# Nanobody replacements against the small subunit of assimilatory nitrite reductase

The surface this nanobody covers is a patch of short strands and adjoining loops on the small subunit of bacterial assimilatory nitrite reductase [NAD(P)H]. It offers both nonpolar side chains and backbone groups available for hydrogen bonding.

Target sequence: MAEWKSICELDEIPRMGSRVVRSTSGNIAIFRTSGGEVFALRDQCPHKGGPLSQGLVHGNQVTCPLHGWKLRLDTGEAVAPDEGCTRRYPVRIDSGTVFLQL

Starting nanobody: EVQVVESGGGLVQPGGSLRLSCAASGFTSSRGLTIMAWYRQAPGNQHERVAIILTGDKLIYRDSVKGRFTISRDNAKNTGYLQMNSLKSEDTAVYYCATAVNDLEYGGQNRNYWGQGTQVTVSS

Predicted complex (target, then binder):
Amino acid sequence: MAEWKSICELDEIPRMGSRVVRSTSGNIAIFRTSGGEVFALRDQCPHKGGPLSQGLVHGNQVTCPLHGWKLRLDTGEAVAPDEGCTRRYPVRIDSGTVFLQL
Amino acid sequence: EVQVVESGGGLVQPGGSLRLSCAASGFTSSRGLTIMAWYRQAPGNQHERVAIILTGDKLIYRDSVKGRFTISRDNAKNTGYLQMNSLKSEDTAVYYCATAVNDLEYGGQNRNYWGQGTQVTVSS
Repeated sequence: MAEWKSICELDEIPRMGSRVVRSTSGNIAIFRTSGGEVFALRDQCPHKGGPLSQGLVHGNQVTCPLHGWKLRLDTGEAVAPDEGCTRRYPVRIDSGTVFLQL
Repeated sequence: EVQVVESGGGLVQPGGSLRLSCAASGFTSSRGLTIMAWYRQAPGNQHERVAIILTGDKLIYRDSVKGRFTISRDNAKNTGYLQMNSLKSEDTAVYYCATAVNDLEYGGQNRNYWGQGTQVTVSS
């Protein structure tokens, strides 16, 4: 059974940026868009493992810093014509606290 | 305070050239800059990526500018450049510089900074 875990305060995640959270199964990148939406993906590009957390956030996408693949923040899927995905983690925000379902 | 400022825009004739600069300042470490990119937006259009420098100095260009535009950077000055040659009317847009800055501390943040834009107008 996957539990909701308190991760950080919303204000700790920069708009147009990300924060990395370590987990027992690897790093998770938590992104915040210019509009304030929060998304969480495995910090690993499906192409060759690039750290998505170090990428460029634009709209609802992040550009991987290694080879420039774009991934959708809301699904973890690569933008066509590229294929593949990284794990997406459900996010809940309650009273300014960010929760992930690990 | 971190700032990103574009310069070098202007009015040119078709076939002309411009060199845009993107000066990044206010960083505590020069090692923080991982990506340097140029985007543009014409009226009524979405932002589109023009060129990007990735980690390892890998370069990617939009197909419509390949062979005409060259992106580069001077890491010692935290400054990026876009050399635009053989300009066409379809290159008219506001050009924005975007950077990604990596926080090297544990629990690190990665922040993206965007400039205010510089206008490029290609008109006969």

The nanobody's third binding loop, CDR3, pairs with the target backbone at Met16 and Ser18. CDR2 meets the target's Pro65 to Gly68, CDR1 reaches its Gln54, Gly55 and Pro65, and framework residues cover its Met16, Leu56 and His58. Numbering is sequential along each chain and follows no antibody scheme.

All structures and binding effects here are computed, with none measured in the lab. Each variant is compared with the baseline, the best design so far.

## Leu54Trp

What does a larger side chain do at this CDR2 position?

Result: Predicted affinity falls. Leucine rests against the target's Pro65, His67 and Gly68, whereas tryptophan meets Pro65 and Leu66. New contacts appear elsewhere, but the binder's Thr55 loses its hydrogen bonds to the target's Pro65 backbone, suggesting that the bulky ring displaces the loop.

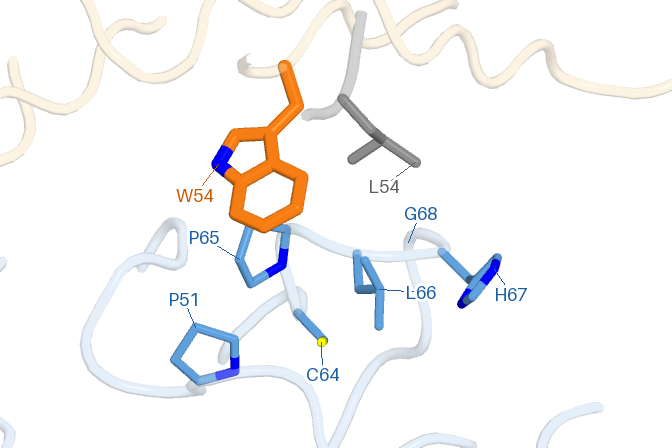
Leu54Trp, with the old side chain gray, the new one orange, and target residues including Pro65 and His67 blue. The close-ups each come from a single predicted structure, whose polar contacts are dashed; only those that persist from model to model count as bonds in the text.

## Tyr106Phe

Does the hydroxyl of this CDR3 tyrosine matter?

Result: Predicted affinity is about the same. Neither ring keeps steady contact with the target, so the hydroxyl appears to have no interface role.

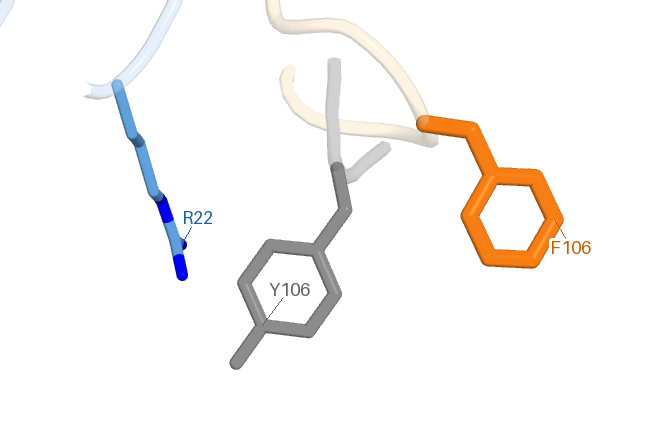
Tyr106Phe with the target's Arg22.

## Thr34Ser

What happens when this CDR1 threonine gives up its methyl group?

Result: Predicted affinity holds steady. Threonine hydrogen-bonds to the target's Gln54 backbone, while serine makes no lasting contact. That bond seems dispensable.

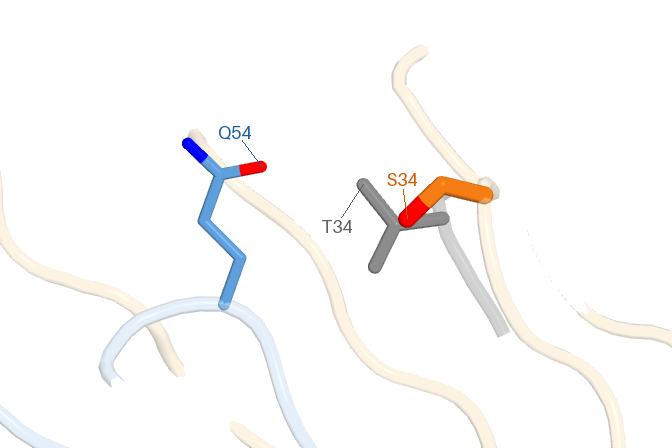
Thr34Ser with the target's Gln54.

## Lys58Leu

How does a nonpolar replacement fare at this charged CDR2 position?

Result: There is little change in predicted affinity. Both side chains lie against the target's His67, a contact that apparently needs no positive charge.

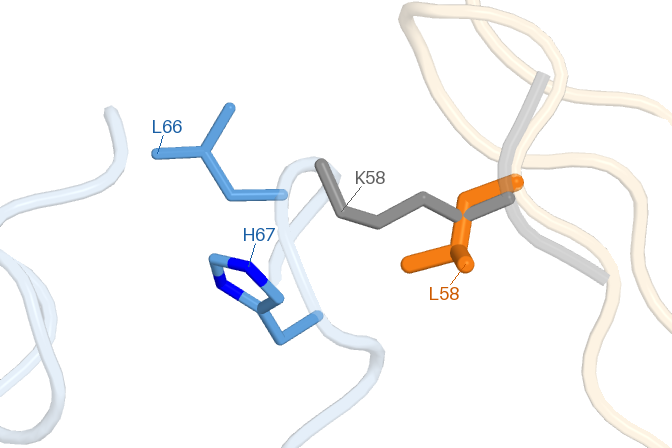
Lys58Leu with the target's Leu66 and His67.

## Leu54Trp and Thr99Pro

What if the CDR2 tryptophan comes with a proline in CDR3?

Result: Predicted affinity falls sharply. In the baseline, Leu54 covers the target's Pro65, His67 and Gly68, and Thr99 only grazes its Leu56. The variant cannot be placed reliably, so its contacts are unknown. Tryptophan is already unfavorable alone, and proline may add to the cost by constraining the base of CDR3.

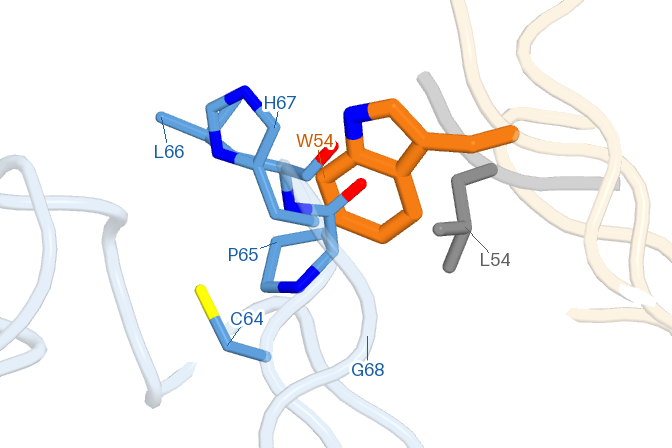
Leu54Trp, with the variant laid onto the baseline's pose, beside target residues Cys64 to Gly68.

## Gln109Val

What follows when a polar CDR3 side chain becomes short and branched?

Result: Predicted affinity rises, and this variant becomes the baseline. Glutamine touches the target's Pro14 and hydrogen-bonds to its Glu12 backbone. Valine keeps only the Pro14 contact, so a nonpolar match to the proline ring seems worth more than the bond. Its branching may also favor the extended shape of this stretch.

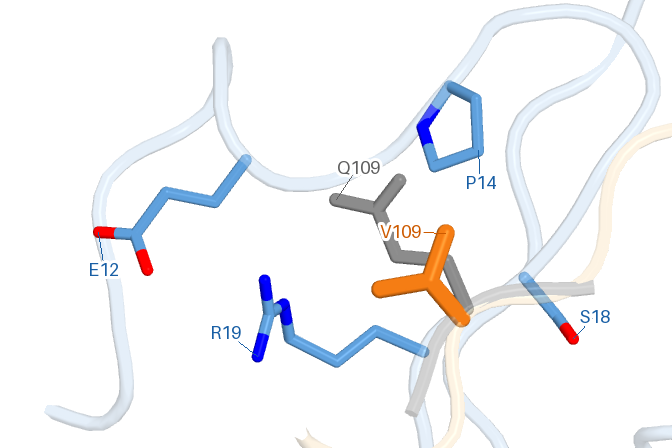
Gln109Val with the target's Glu12, Pro14, Ser18 and Arg19.

## Lys58Tyr

Does an aromatic ring at this CDR2 position make a difference?

Result: Predicted affinity is essentially unchanged. In the new baseline, lysine both touches and hydrogen-bonds to the target's His67. Tyrosine keeps the contact without the bond, at no evident cost.

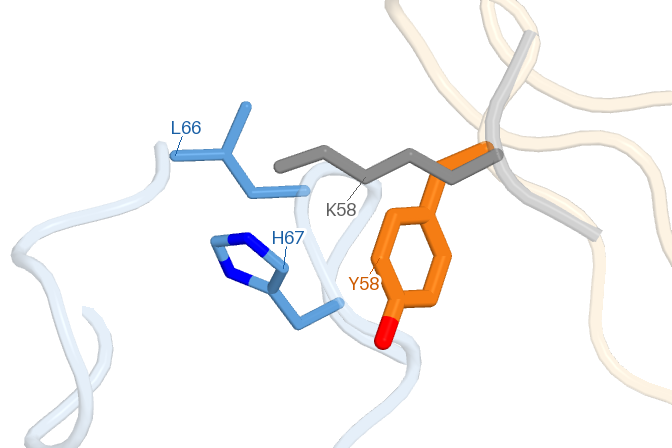
Lys58Tyr with the target's Leu66 and His67.

## Gly108Phe

What does adding a ring to this CDR3 glycine do?

Result: The variant is level with the baseline by the score. Both residues form a backbone hydrogen bond with the target's Val20, and phenylalanine also leans against that valine. The binder's Tyr39 and Trp114 lose contact with the target's Leu56, which may offset the addition.

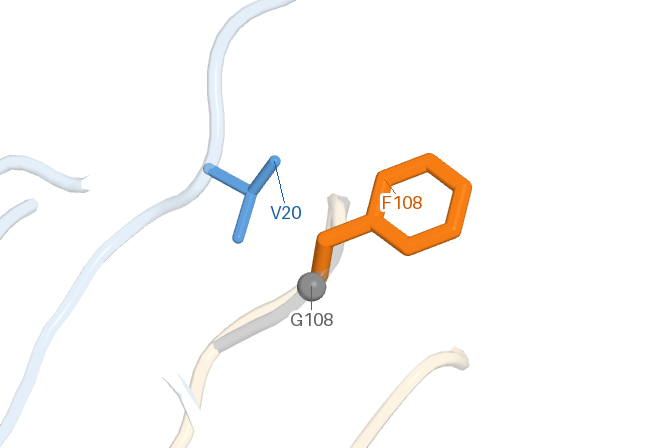
Gly108Phe with the target's Val20.

## Ser29Phe and Ile60Ser

How does a larger CDR1 residue combine with a smaller one in CDR2?

Result: Predicted affinity increases, and both replacements join the baseline. Binder position 29 has no steady target contact before or after. Ile60 brushes the target's His67 and Gly68, while serine does not, and the binder's Lys58 stops resting on His67. These contacts do not explain the gain, and neither replacement can be credited alone.

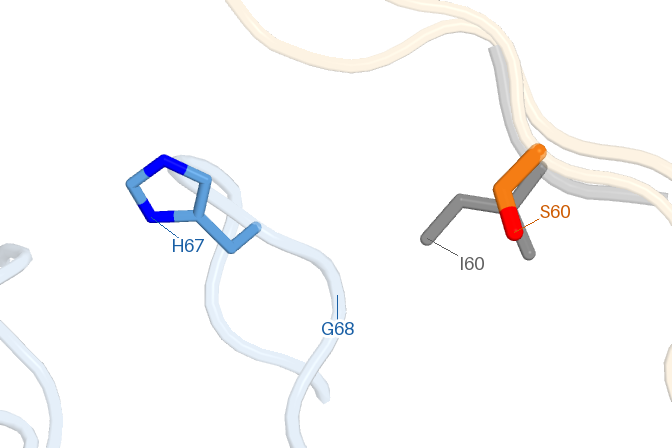
Ile60Ser with the target's His67 and Gly68.

## Thr55Ser

How does serine compare with threonine in CDR2?

Result: Predicted affinity stays about level. Both residues make the same hydrogen bonds to the target's Pro65 backbone, through their own backbone and hydroxyl. The methyl group appears to add little.

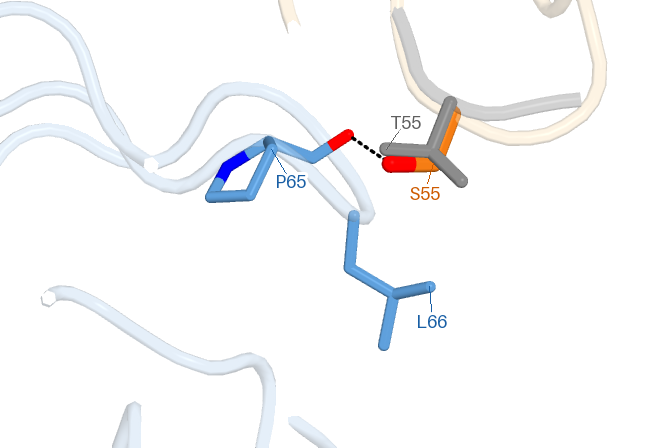
Thr55Ser with the target's Pro65 and Leu66.

## Asn112Lys

What happens with a longer, charged residue late in CDR3?

Result: Predicted affinity is far lower. Asparagine sits against the target's Met16 and Leu56, pairs with the Met16 backbone, and hydrogen-bonds to the backbone of Gly55 and Val57. Lysine keeps the Met16 pairing and Gly55 bond, trading the Val57 bond for one to the target's Ser53. Since contacts remain plentiful, the likely cost is burying a positive charge with no acidic partner.

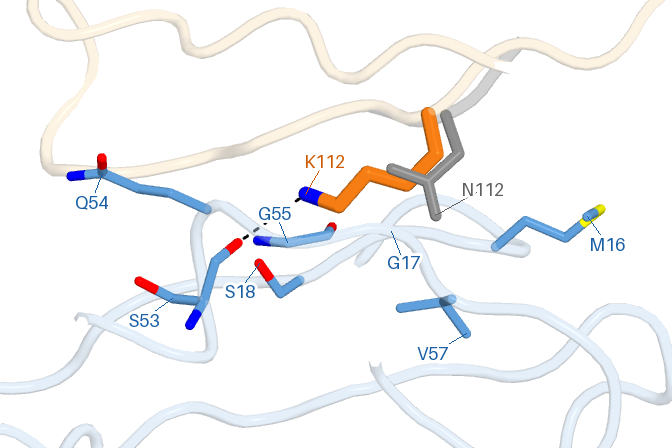
Asn112Lys with target residues including Met16, Ser53, Gly55 and Val57.

## Asn112Tyr

And what does tyrosine do at the same position?

Result: Predicted affinity barely moves. Tyrosine retains the pairing with the target's Met16, reaches its Gly17 and Phe31, and hydrogen-bonds to Ser18 and the Ser53 backbone in place of Gly55 and Val57. The site evidently has room for a large neutral residue, which supports charge as the trouble with lysine. Asparagine stays in the baseline.

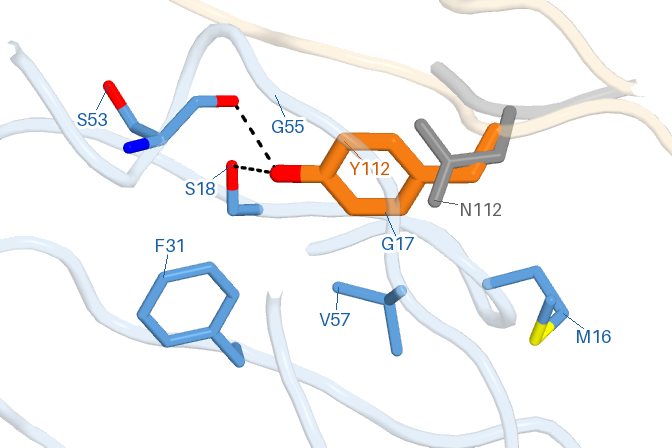
Asn112Tyr with target residues including Met16, Ser18, Phe31 and Ser53.

## Gly107Glu

What is the effect of an acidic replacement for this CDR3 glycine?

Result: Predicted affinity is higher, and Glu107 is carried forward. Neither residue contacts the target steadily, so direct contacts offer no explanation. Longer-range attraction to the target's nearby Arg22 is one possibility, and a less flexible loop is another.

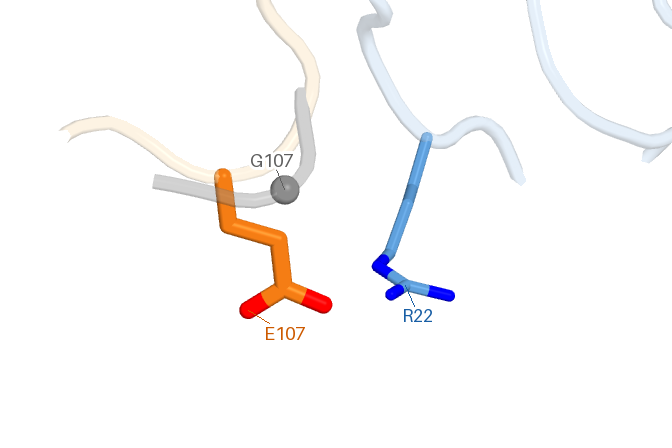
Gly107Glu with the target's Arg22.

## Thr55Ser and Arg111Leu

How does the CDR2 serine fare alongside a leucine in CDR3?

Result: The pair is inferior by the score. Serine preserves threonine's contacts with the target's Pro65 and Leu66, and leucine touches the target's Pro14 as arginine does. Because Thr55Ser alone is neutral on an earlier baseline, Arg111Leu is the likelier cause, perhaps through the loss of charge.

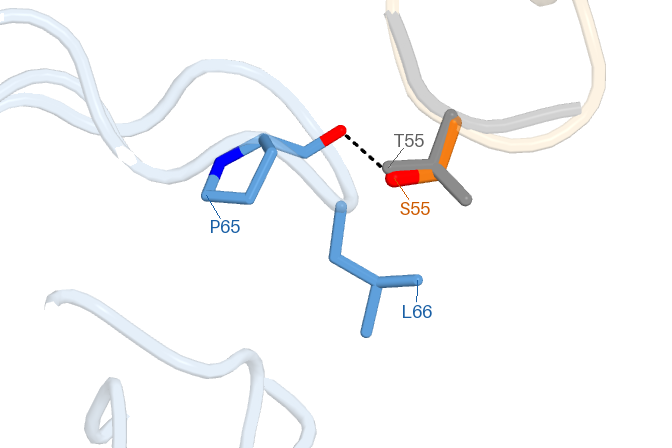
Thr55Ser in the paired variant, with the target's Pro65 and Leu66.

## Val109Ser

What if this CDR3 valine becomes small and polar?

Result: Predicted affinity decreases. Serine gives up valine's contact with the target's Pro14 and only skims its Ser18 and Arg19. With both glutamine and serine ranking below valine, this position appears to prefer a compact nonpolar group.

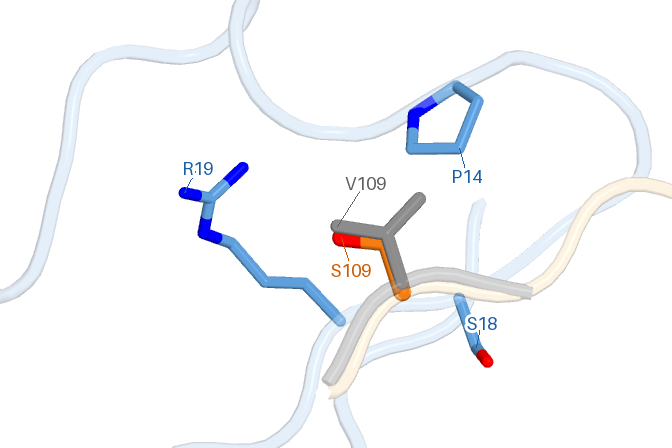
Val109Ser with the target's Pro14, Ser18 and Arg19.

## Lys58Tyr and Arg111Lys

What comes of pairing a CDR2 tyrosine with a different basic residue in CDR3?

Result: Predicted affinity is much the same. Tyrosine exchanges a hydrogen bond to the target's Leu66 backbone for contact with its His67, while Lys111 keeps arginine's contact with the target's Pro14. Set beside the leucine variant, this suggests that position 111 benefits from a positive charge.

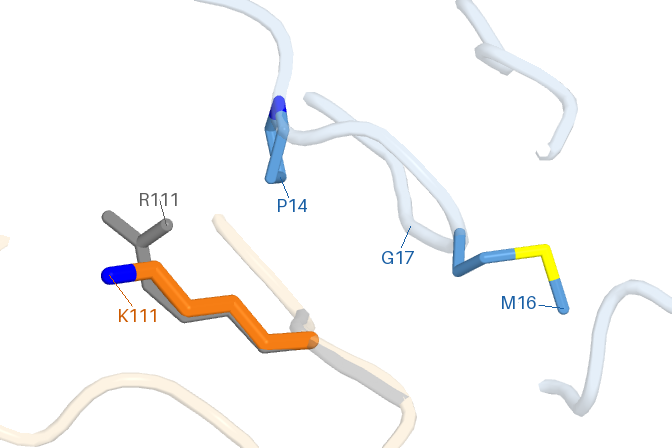
Arg111Lys with the target's Pro14, Met16 and Gly17.

## Glu107Asp

Does the length of this acidic CDR3 side chain matter?

Result: The two designs are comparable by the score. Glutamate has no steady contact, and aspartate only just reaches the target's Arg22. That fits a loose electrostatic effect, though either residue would also be less flexible than glycine.

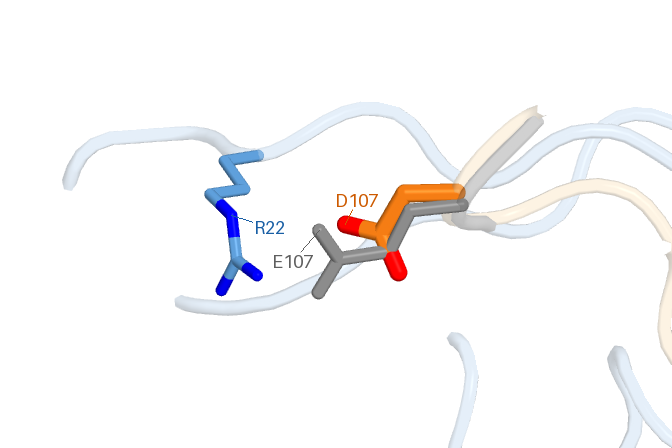
Glu107Asp with the target's Arg22.

## Asn102Ser and Arg111Leu

How do these CDR3 replacements behave together?

Result: Predicted affinity is lower. Serine retains little of asparagine's contact with the target's Gln54, while leucine still meets its Pro14. The binder's Asn110 gains hydrogen bonds to the target's Ser18 and Ser53, without making up the difference. Both variants containing Arg111Leu lose ground, but Asn102Ser may contribute here too.

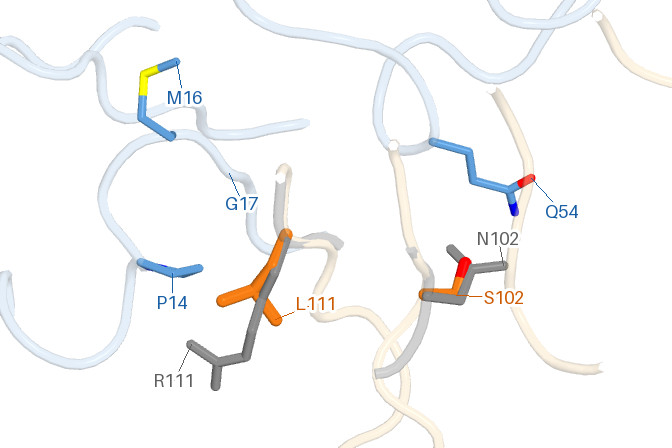
Arg111Leu and Asn102Ser with the target's Pro14, Met16, Gly17 and Gln54.

## Leu54Gly

What happens when this CDR2 side chain is removed?

Result: Predicted affinity falls. Leucine's contacts with the target's Pro65, His67 and Gly68 shrink to a glancing touch on Pro65. Glycine probably leaves this surface uncovered, whereas tryptophan seems too bulky for it.

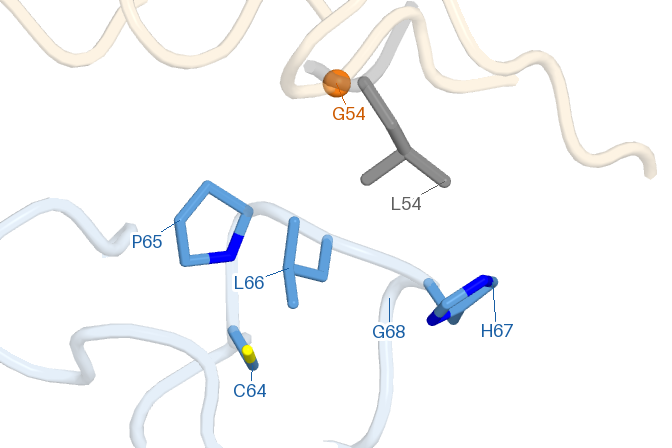
Leu54Gly with target residues Cys64 to Gly68.

## The best design and what this target wants

The best design of the series carries Ser29Phe, Ile60Ser, Gly107Glu and Gln109Val. Its predicted affinity is far higher than the starting nanobody's, and its interface is modelled with confidence.

Final sequence: EVQVVESGGGLVQPGGSLRLSCAASGFTFSRGLTIMAWYRQAPGNQHERVAIILTGDKLSYRDSVKGRFTISRDNAKNTGYLQMNSLKSEDTAVYYCATAVNDLEYEGVNRNYWGQGTQVTVSS

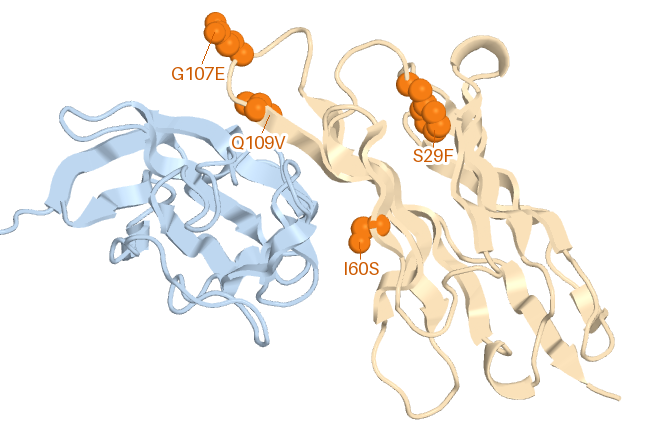
The whole final complex, with the target pale blue, the binder pale orange, and side chains that differ from the start as orange spheres.

The predictions favor a CDR3 that runs along the target's strand, with binder residues 108, 110 and 112 pairing with the target backbone at Val20, Ser18 and Met16. They prefer a compact nonpolar side chain at binder position 109, against the target's Pro14, and an uncharged hydrogen-bonding one at 112, either asparagine or tyrosine. An acidic residue suits 107, and a basic one probably suits 111.

In CDR2, they favor a medium-sized nonpolar residue at 54 and accept either threonine or serine at 55 for bonding to the target's Pro65 backbone. Position 58 is tolerant, and the binder's Phe29 and Ser60 are supported only as a pair. The binder's Ile35, Tyr39, His47 and Trp114 together cover the target's Leu56 and His58, though no variant tests them.

The replacements to avoid, by these predictions, are lysine at 112, tryptophan or glycine at 54, serine or glutamine at 109, and probably leucine at 111. Proline at 99 combined with tryptophan at 54 is especially unfavorable. Extra contacts alone, as with Phe108 or Tyr112, are not enough to raise predicted affinity.